User: The target is a PRC-barrel domain-containing protein from unclassified Candidatus Bathyarchaeota, possibly just one domain of it.

Target sequence: MFMRPSELEGKNVIETGGRILGTVSGIEFDLSSWKVTHLKVQLSYDSVESLGYKRPRLGRVEIKVPVDVVKAVSDVITIDKSIKDLRRPT

Starting nanobody, numbered sequentially along the chain: QVQLVETGGGLVQPGGSLRLSCTASGFSGSIVRWTWYRQAPGKQRELVAVINLLSGSKNYTDSVRGRFTISRDNTKNMVYLQMNSLKPEDTAVYYCNVLDLDSWGQGTQVTVSS

Here is the predicted structure of the unmutated complex.
């Protein structure tokens, strides 16, 4: 079964607590292995401060989520990490 | 609700091979992470193998590395565990899990005896 990157874009990413982390804005993959490595996720407004980012005046905060934490893809993407687990290290 | 069915177990001599299958039904999306566990009599269930279908990464517990291979069916919501060079200590009921479910299938018995 195949899925185009555009079919992932815009899907909500749901963290282990059931909250929306953000929406998929793209993918990254490693050219040396030809494997997908990360989802690019534009954070929801509520997630920005929860993850330790400052809210920008313009635009959105985008983070990389390793695909190794993805459990399933449906109308949403579910992951096995919480917002706490993904929070920026100090 | 997601239902898990494990098949392919049996009785085999040491050094033999088996291929287990896991089918998940009742989920309308694509399951990305599939896990095999096993439980020997009197022991706790232990991790055996994991596959991530997005990255293609595979991981194994040390005792099976090099002998077992987890893989996917390209057309079905199904994964396999190819078990080669089987040893008596591999005797267990094998279970798959997805989505970190609290519920389990009936499993499939693997018995390796001389």
């Amino acid at each position: 079964m195949f899925m185009r990157p555009s079919e992932l874009e815009g899907k909500n990413v749901i963290e282990t607590g059931g909250r929306i982390l953000g929406t998929v804005s793209g993918i990254e993959f490693d050219l040396s292995s030809w494997k997908v490595t990360h989802l690019k996720v534009q954070l929801s407004y509520d997630s920005v401060e929860s993850l330790g980012y400052k809210r920008p005046r313009l635009g959105r905060v985008e983070i990389k989520v390793p695909v190794d934490v993805v459990k399933a893809v449906s109308d949403v993407i579910t992951i096995d990490k919480s917002i706490k687990d993904l929070r920026r290290p100090t | 609700q997601v239902q898990l069915v494990e098949t392919g177990g049996g009785l085999v001599q040491p050094g033999g091979s088996l291929r287990l299958s896991c089918t998940a039904s009742g989920f309308s999306g694509s399951i990305v992470r599939w896990t095999w566990y096993r439980q020997a009599p009197g022991k706790q269930r232990e991790l055996v193998a994991v596959i991530n279908l997005l990255s293609g990464s595979k991981n194994y517990t040390d005792s099976v590395r090099g002998r077992f291979t987890i893989s996917r069916d390209n057309t079905k919501n199904m994964v396999y565990l190819q078990m080669n060079s089987l040893k008596p200590e591999d005797t267990a009921v094998y279970y798959c899990n997805v989505l970190d479910l609290d519920s389990w299938g009936q499993g499939t018995q693997v018995t390796v005896s001389s």

All structures and binding effects here are inferred by computation, not observed.

In the first trial, would an L54->G variant beat the starting design at binding the target?

Expert: Probably not; it is predicted to fall far short. L54, in CDR2, rests against the target's V67 and V70. Glycine has no side chain to cover these nonpolar residues, which may be why no reliable complex emerges.

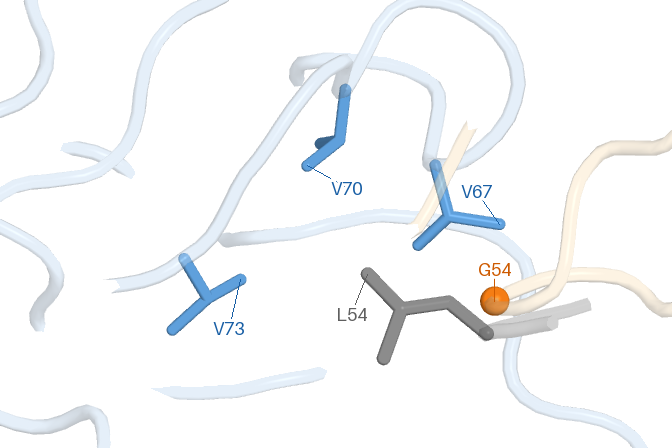
L54->G near target V67, V70 and V73, with the old side chain gray, the new one orange and target residues blue. Only one of the repeated predictions is pictured each time, with dashes for its possible hydrogen bonds; some don't hold up in repeat predictions, and the text doesn't count them.

User: Would D100->G leave the nanobody binding any differently?

Expert: Yes, more weakly, by prediction. D100, in CDR3, forms a salt bridge with the target's K71. Glycine cannot pair with that positive charge, and the binding mode becomes uncertain.

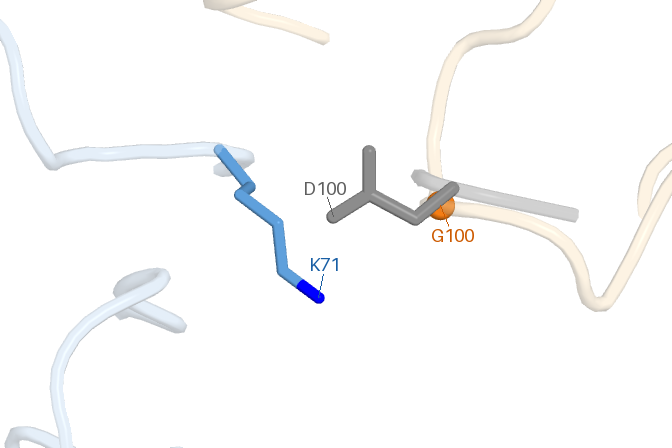
D100->G near target K71.

User: Which direction does binding move with S30->A?

Expert: Predicted binding stays flat. This CDR1 residue hydrogen-bonds to the target's V73 backbone to backbone, which alanine does equally well. The starting design remains the best so far.

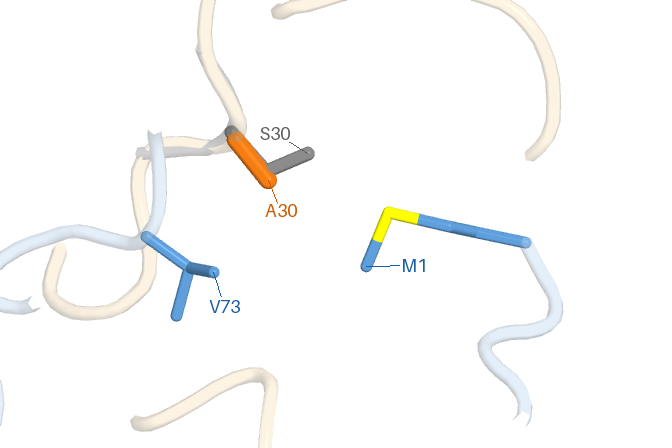
S30->A near target M1 and V73.

User: Where does K58->I/D100->G land relative to the best design so far?

Expert: Below it in predicted binding, with no dependable placement on the target. K58, in CDR2, has no lasting target contact to lose. Removing D100's salt bridge hurts by itself and could explain this result.

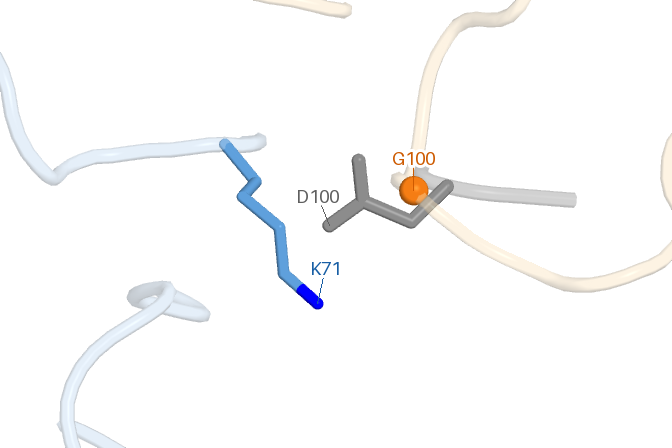
D100->G near target K71.

User: Might V98->P be expected to bind more poorly?

Expert: No; it should bind better, and it becomes the best design so far. V98 makes no consistent target contact, and proline only grazes the target's K71, so contacts explain little. Proline restricts the backbone and may hold CDR3 in a useful shape.

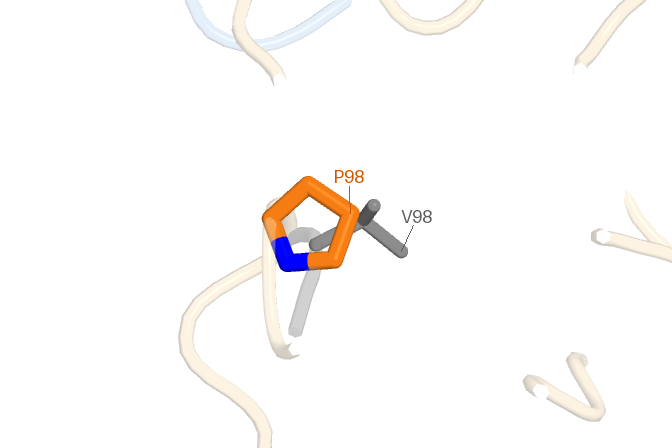
V98->P, with no target residue close enough to be drawn.

User: Does binding survive G29->L/S30->A intact?

Expert: No, it is predicted to weaken sharply, leaving no trustworthy complex. In CDR1, G29 brushes the target's V73 and S74, while S30 now lies against M1 as well as bonding to V73. Since S30->A was harmless earlier, suspicion falls on leucine, which may not fit where glycine does.

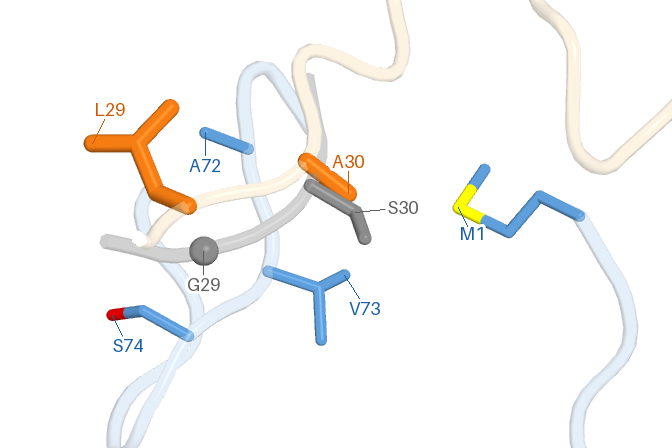
G29->L/S30->A near target M1, A72, V73 and S74.

User: If S30->V/N52->R were built, would it beat the best design so far?

Expert: Most likely, yes, and both mutations carry forward. V30 keeps serine's contacts with the target's M1 and V73. In CDR2, N52's hydrogen bond to the target's V67 backbone gives way to R52 bonding to the D68 backbone, lying against D68 and forming a salt bridge with D80. Arginine plausibly suits this acidic patch, but neither mutation is tried alone.

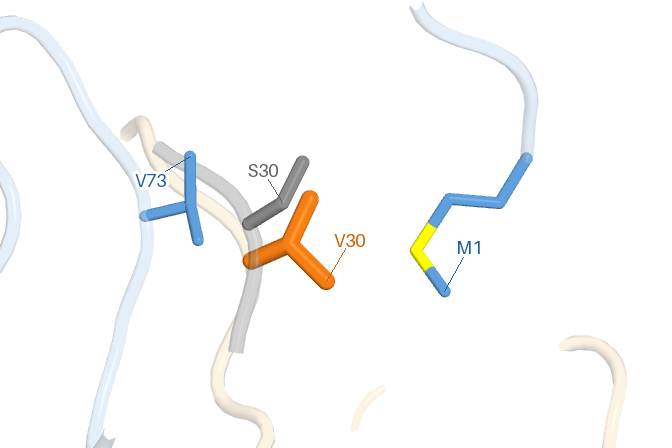
S30->V near target M1 and V73.

User: Would S55->N change how the nanobody binds?

Expert: Yes, it is predicted to bind more weakly. S55, in CDR2, hydrogen-bonds to the target's D68, whereas asparagine only skims K35 and D68. The short hydroxyl side chain seems better placed for that bond.

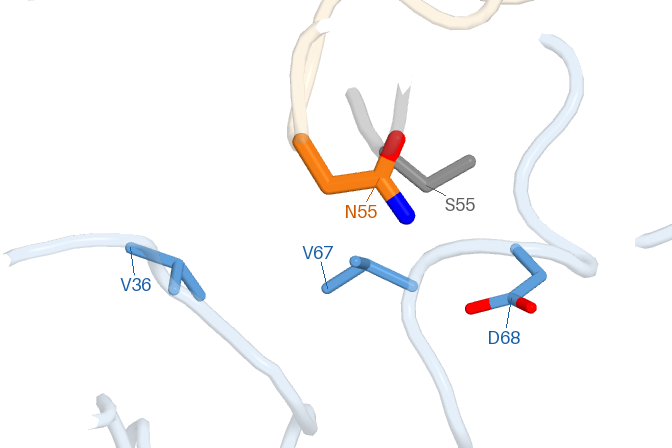
S55->N near target V36, V67 and D68.

User: Which way does binding move with V32->W?

Expert: Upward in the predictions, giving a new best design so far. V32, in CDR1, sits against the target's V70 and K71. Tryptophan keeps the backbone bond to K71 and spreads across L8, V67, V70 and V73. Covering this hydrophobic cluster probably outweighs the nanobody's L54 losing touch with V70.

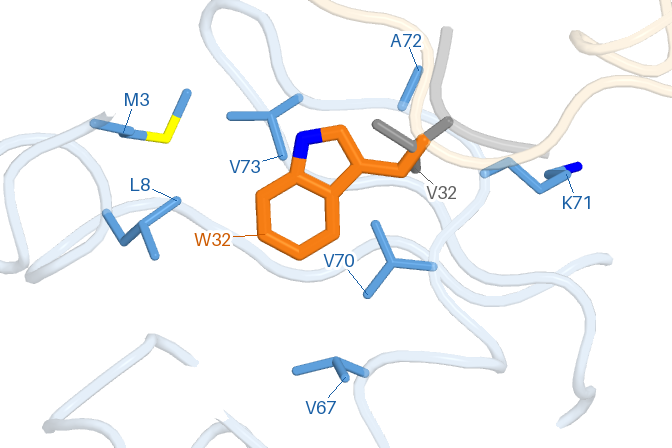
V32->W near target M3, L8, V67, V70, K71, A72 and V73.

User: Where does R52->G/L54->Y land?

Expert: Far below the best design so far in predicted binding, without a convincing complex. Glycine gives up arginine's hold on the target's D68, and tyrosine may be too bulky where leucine meets V67. Either could be responsible.

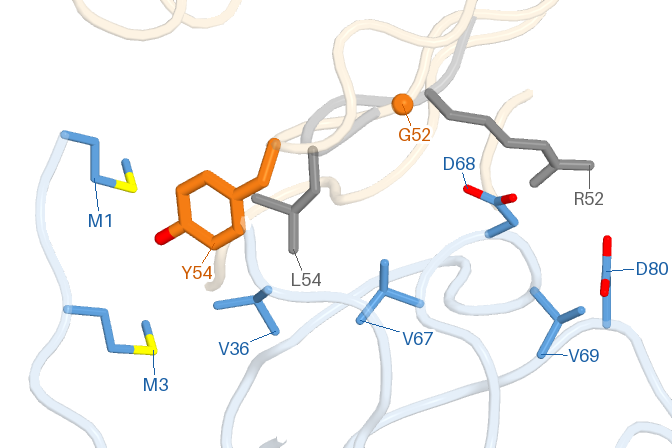
R52->G/L54->Y near target M1, M3, V36, V67, D68, V69 and D80.

User: Should we expect poorer binding from R33->L?

Expert: Yes, much poorer binding is expected. R33, in CDR1, lies along the target's K71, bonds to its backbone and forms a salt bridge with D80. Leucine lacks both the reach and the charge, a likely reason the model finds no settled placement.

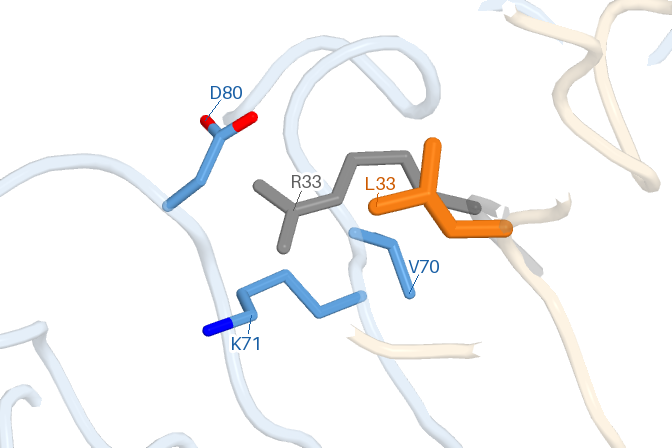
R33->L near target V70, K71 and D80.

User: Does binding come through L54->I/K58->I intact?

Expert: Yes, and it is predicted to improve, so both mutations stay. L54 contacts the target's V67, while isoleucine reaches V36 too, and the nanobody's S55 gains a backbone hydrogen bond to the target's K35. Position 58 still has no lasting contact. That suggests a better fit at 54, though the pair leaves the credit unresolved.

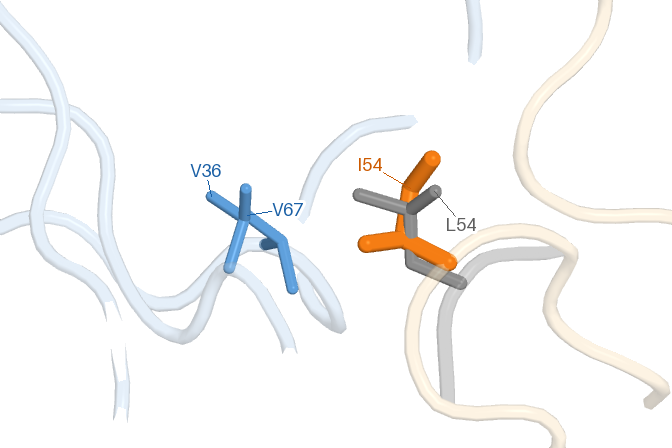
L54->I near target V36 and V67.

User: Assuming I31->F were built, would it beat the best design so far?

Expert: Probably not; they are predicted to be even, so I31 stays. Either side chain at this CDR1 position only brushes the target's K71 and A72. Elsewhere, the nanobody's L99 gains a backbone bond to K71 while other contacts, including D100's salt bridge, drop out, so the changes may offset one another.

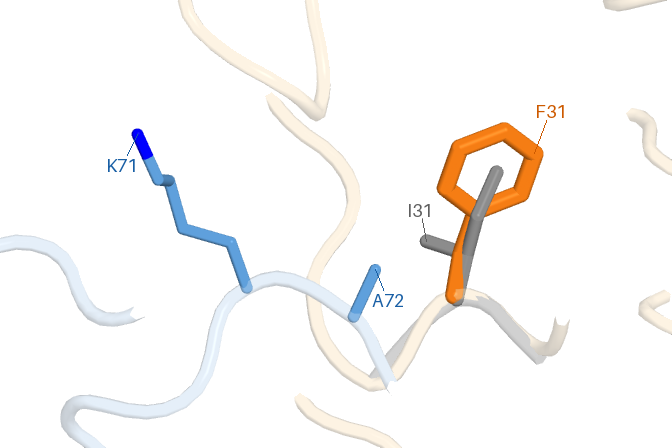
I31->F near target K71 and A72.

User: Would F27->L/D100->E make any difference to binding?

Expert: Yes, it is predicted to be far weaker. F27, in CDR1, rests on the target's A72 and S74, and leucine loses both contacts. Glutamate keeps D100's charge but only grazes the target's K71, without the salt bridge. Shape and length seem to matter even in conservative swaps, though the two effects cannot be separated.

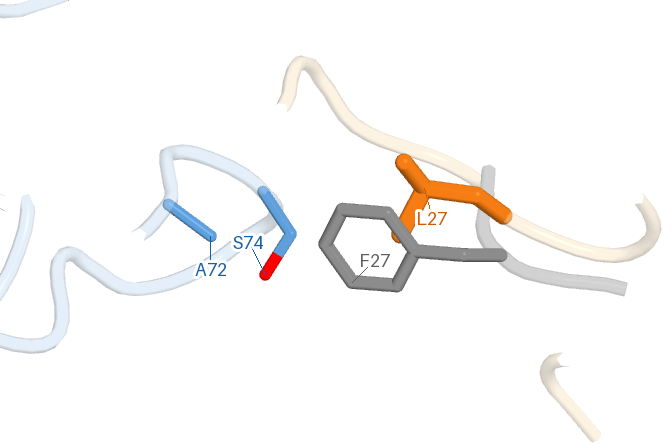
F27->L near target A72 and S74.

User: In which direction does R33->Y/S57->D move binding?

Expert: Steeply downward, by prediction, with no credible complex. Tyrosine cannot replace R33's salt bridge to the target's D80. S57, in CDR2, lightly touches the target's D68, so aspartate could also bring two negative charges together.

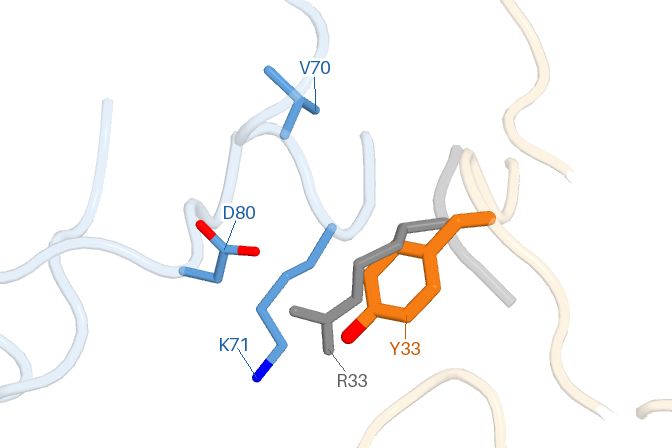
R33->Y near target V70, K71 and D80.

User: Where does G29->N land against the best design so far?

Expert: Far below it in predicted binding, with the placement uncertain. G29 makes only slight contact with the target's V73 and S74, yet polar asparagine fares as badly as the earlier pair containing leucine. The loop probably needs glycine's small size or backbone freedom.

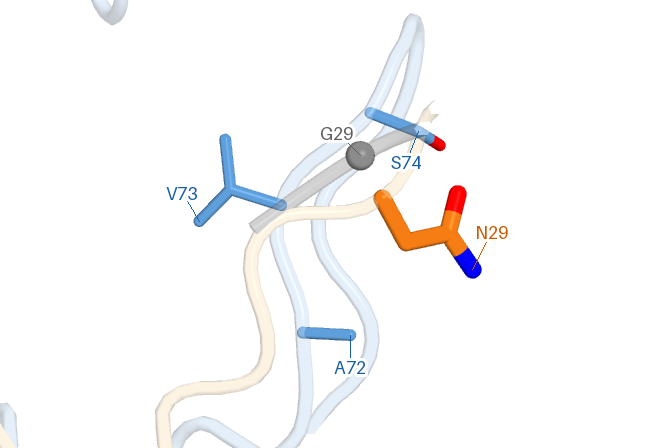
G29->N near target A72, V73 and S74.

User: Might R33->Y alone be expected to bind more poorly?

Expert: Yes, far poorer binding is expected. Tyrosine keeps the backbone bond and packing with the target's K71 but loses the salt bridge to D80. The nanobody's W32 and I54 also lose contact with the target's L8 and V36, respectively. Together with R33->L, this points to arginine's charge as important, and it could explain the previous pair's decline without S57->D.

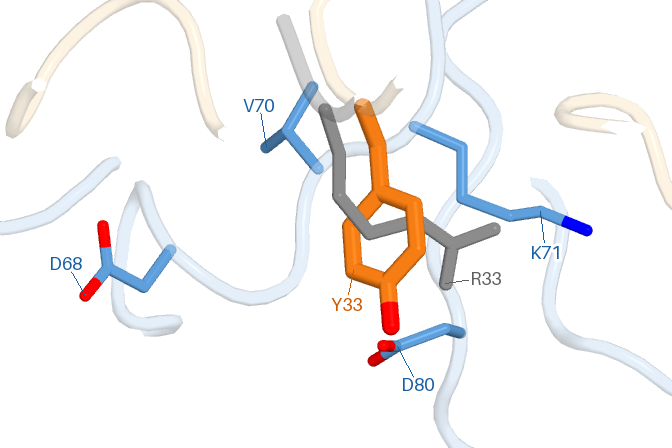
R33->Y near target D68, V70, K71 and D80.

User: Which design is best overall, and what does this target want?

Expert: The best carries S30->V/V32->W/N52->R/L54->I/K58->I/V98->P. It is predicted to bind far better than the start, with a confidently modelled interface.

Final sequence: QVQLVETGGGLVQPGGSLRLSCTASGFSGVIWRWTWYRQAPGKQRELVAVIRLISGSINYTDSVRGRFTISRDNTKNMVYLQMNSLKPEDTAVYYCNPLDLDSWGQGTQVTVSS

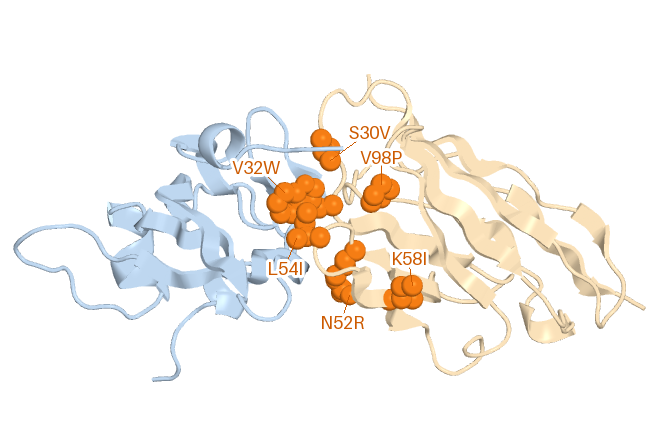
The final complex, with the target pale blue, the nanobody pale orange and side chains that differ from the start as orange spheres.

The predictions favor a nanobody whose backbone at positions 30, 32 and 33 hydrogen-bonds to the target's strand at V73 and K71. Around those bonds they favor hydrophobic cover: a large aromatic at 32 over the target's L8, V67, V70 and V73, a branched aliphatic at 54 against V36 and V67, and phenylalanine at 27 on A72 and S74.

Among polar contacts, they favor R33 paired with the target's D80, D100 paired with K71, and S55 bonded to D68. R52 also holds D68, though its early salt bridge to D80 does not persist. Proline is favored at 98, perhaps for loop shape, while positions 30 and 31 tolerate some variation.

The predictions argue against adding a side chain at 29, removing the charge at 33 or 100, putting asparagine at 55, or stripping away the hydrophobic side chain at 54.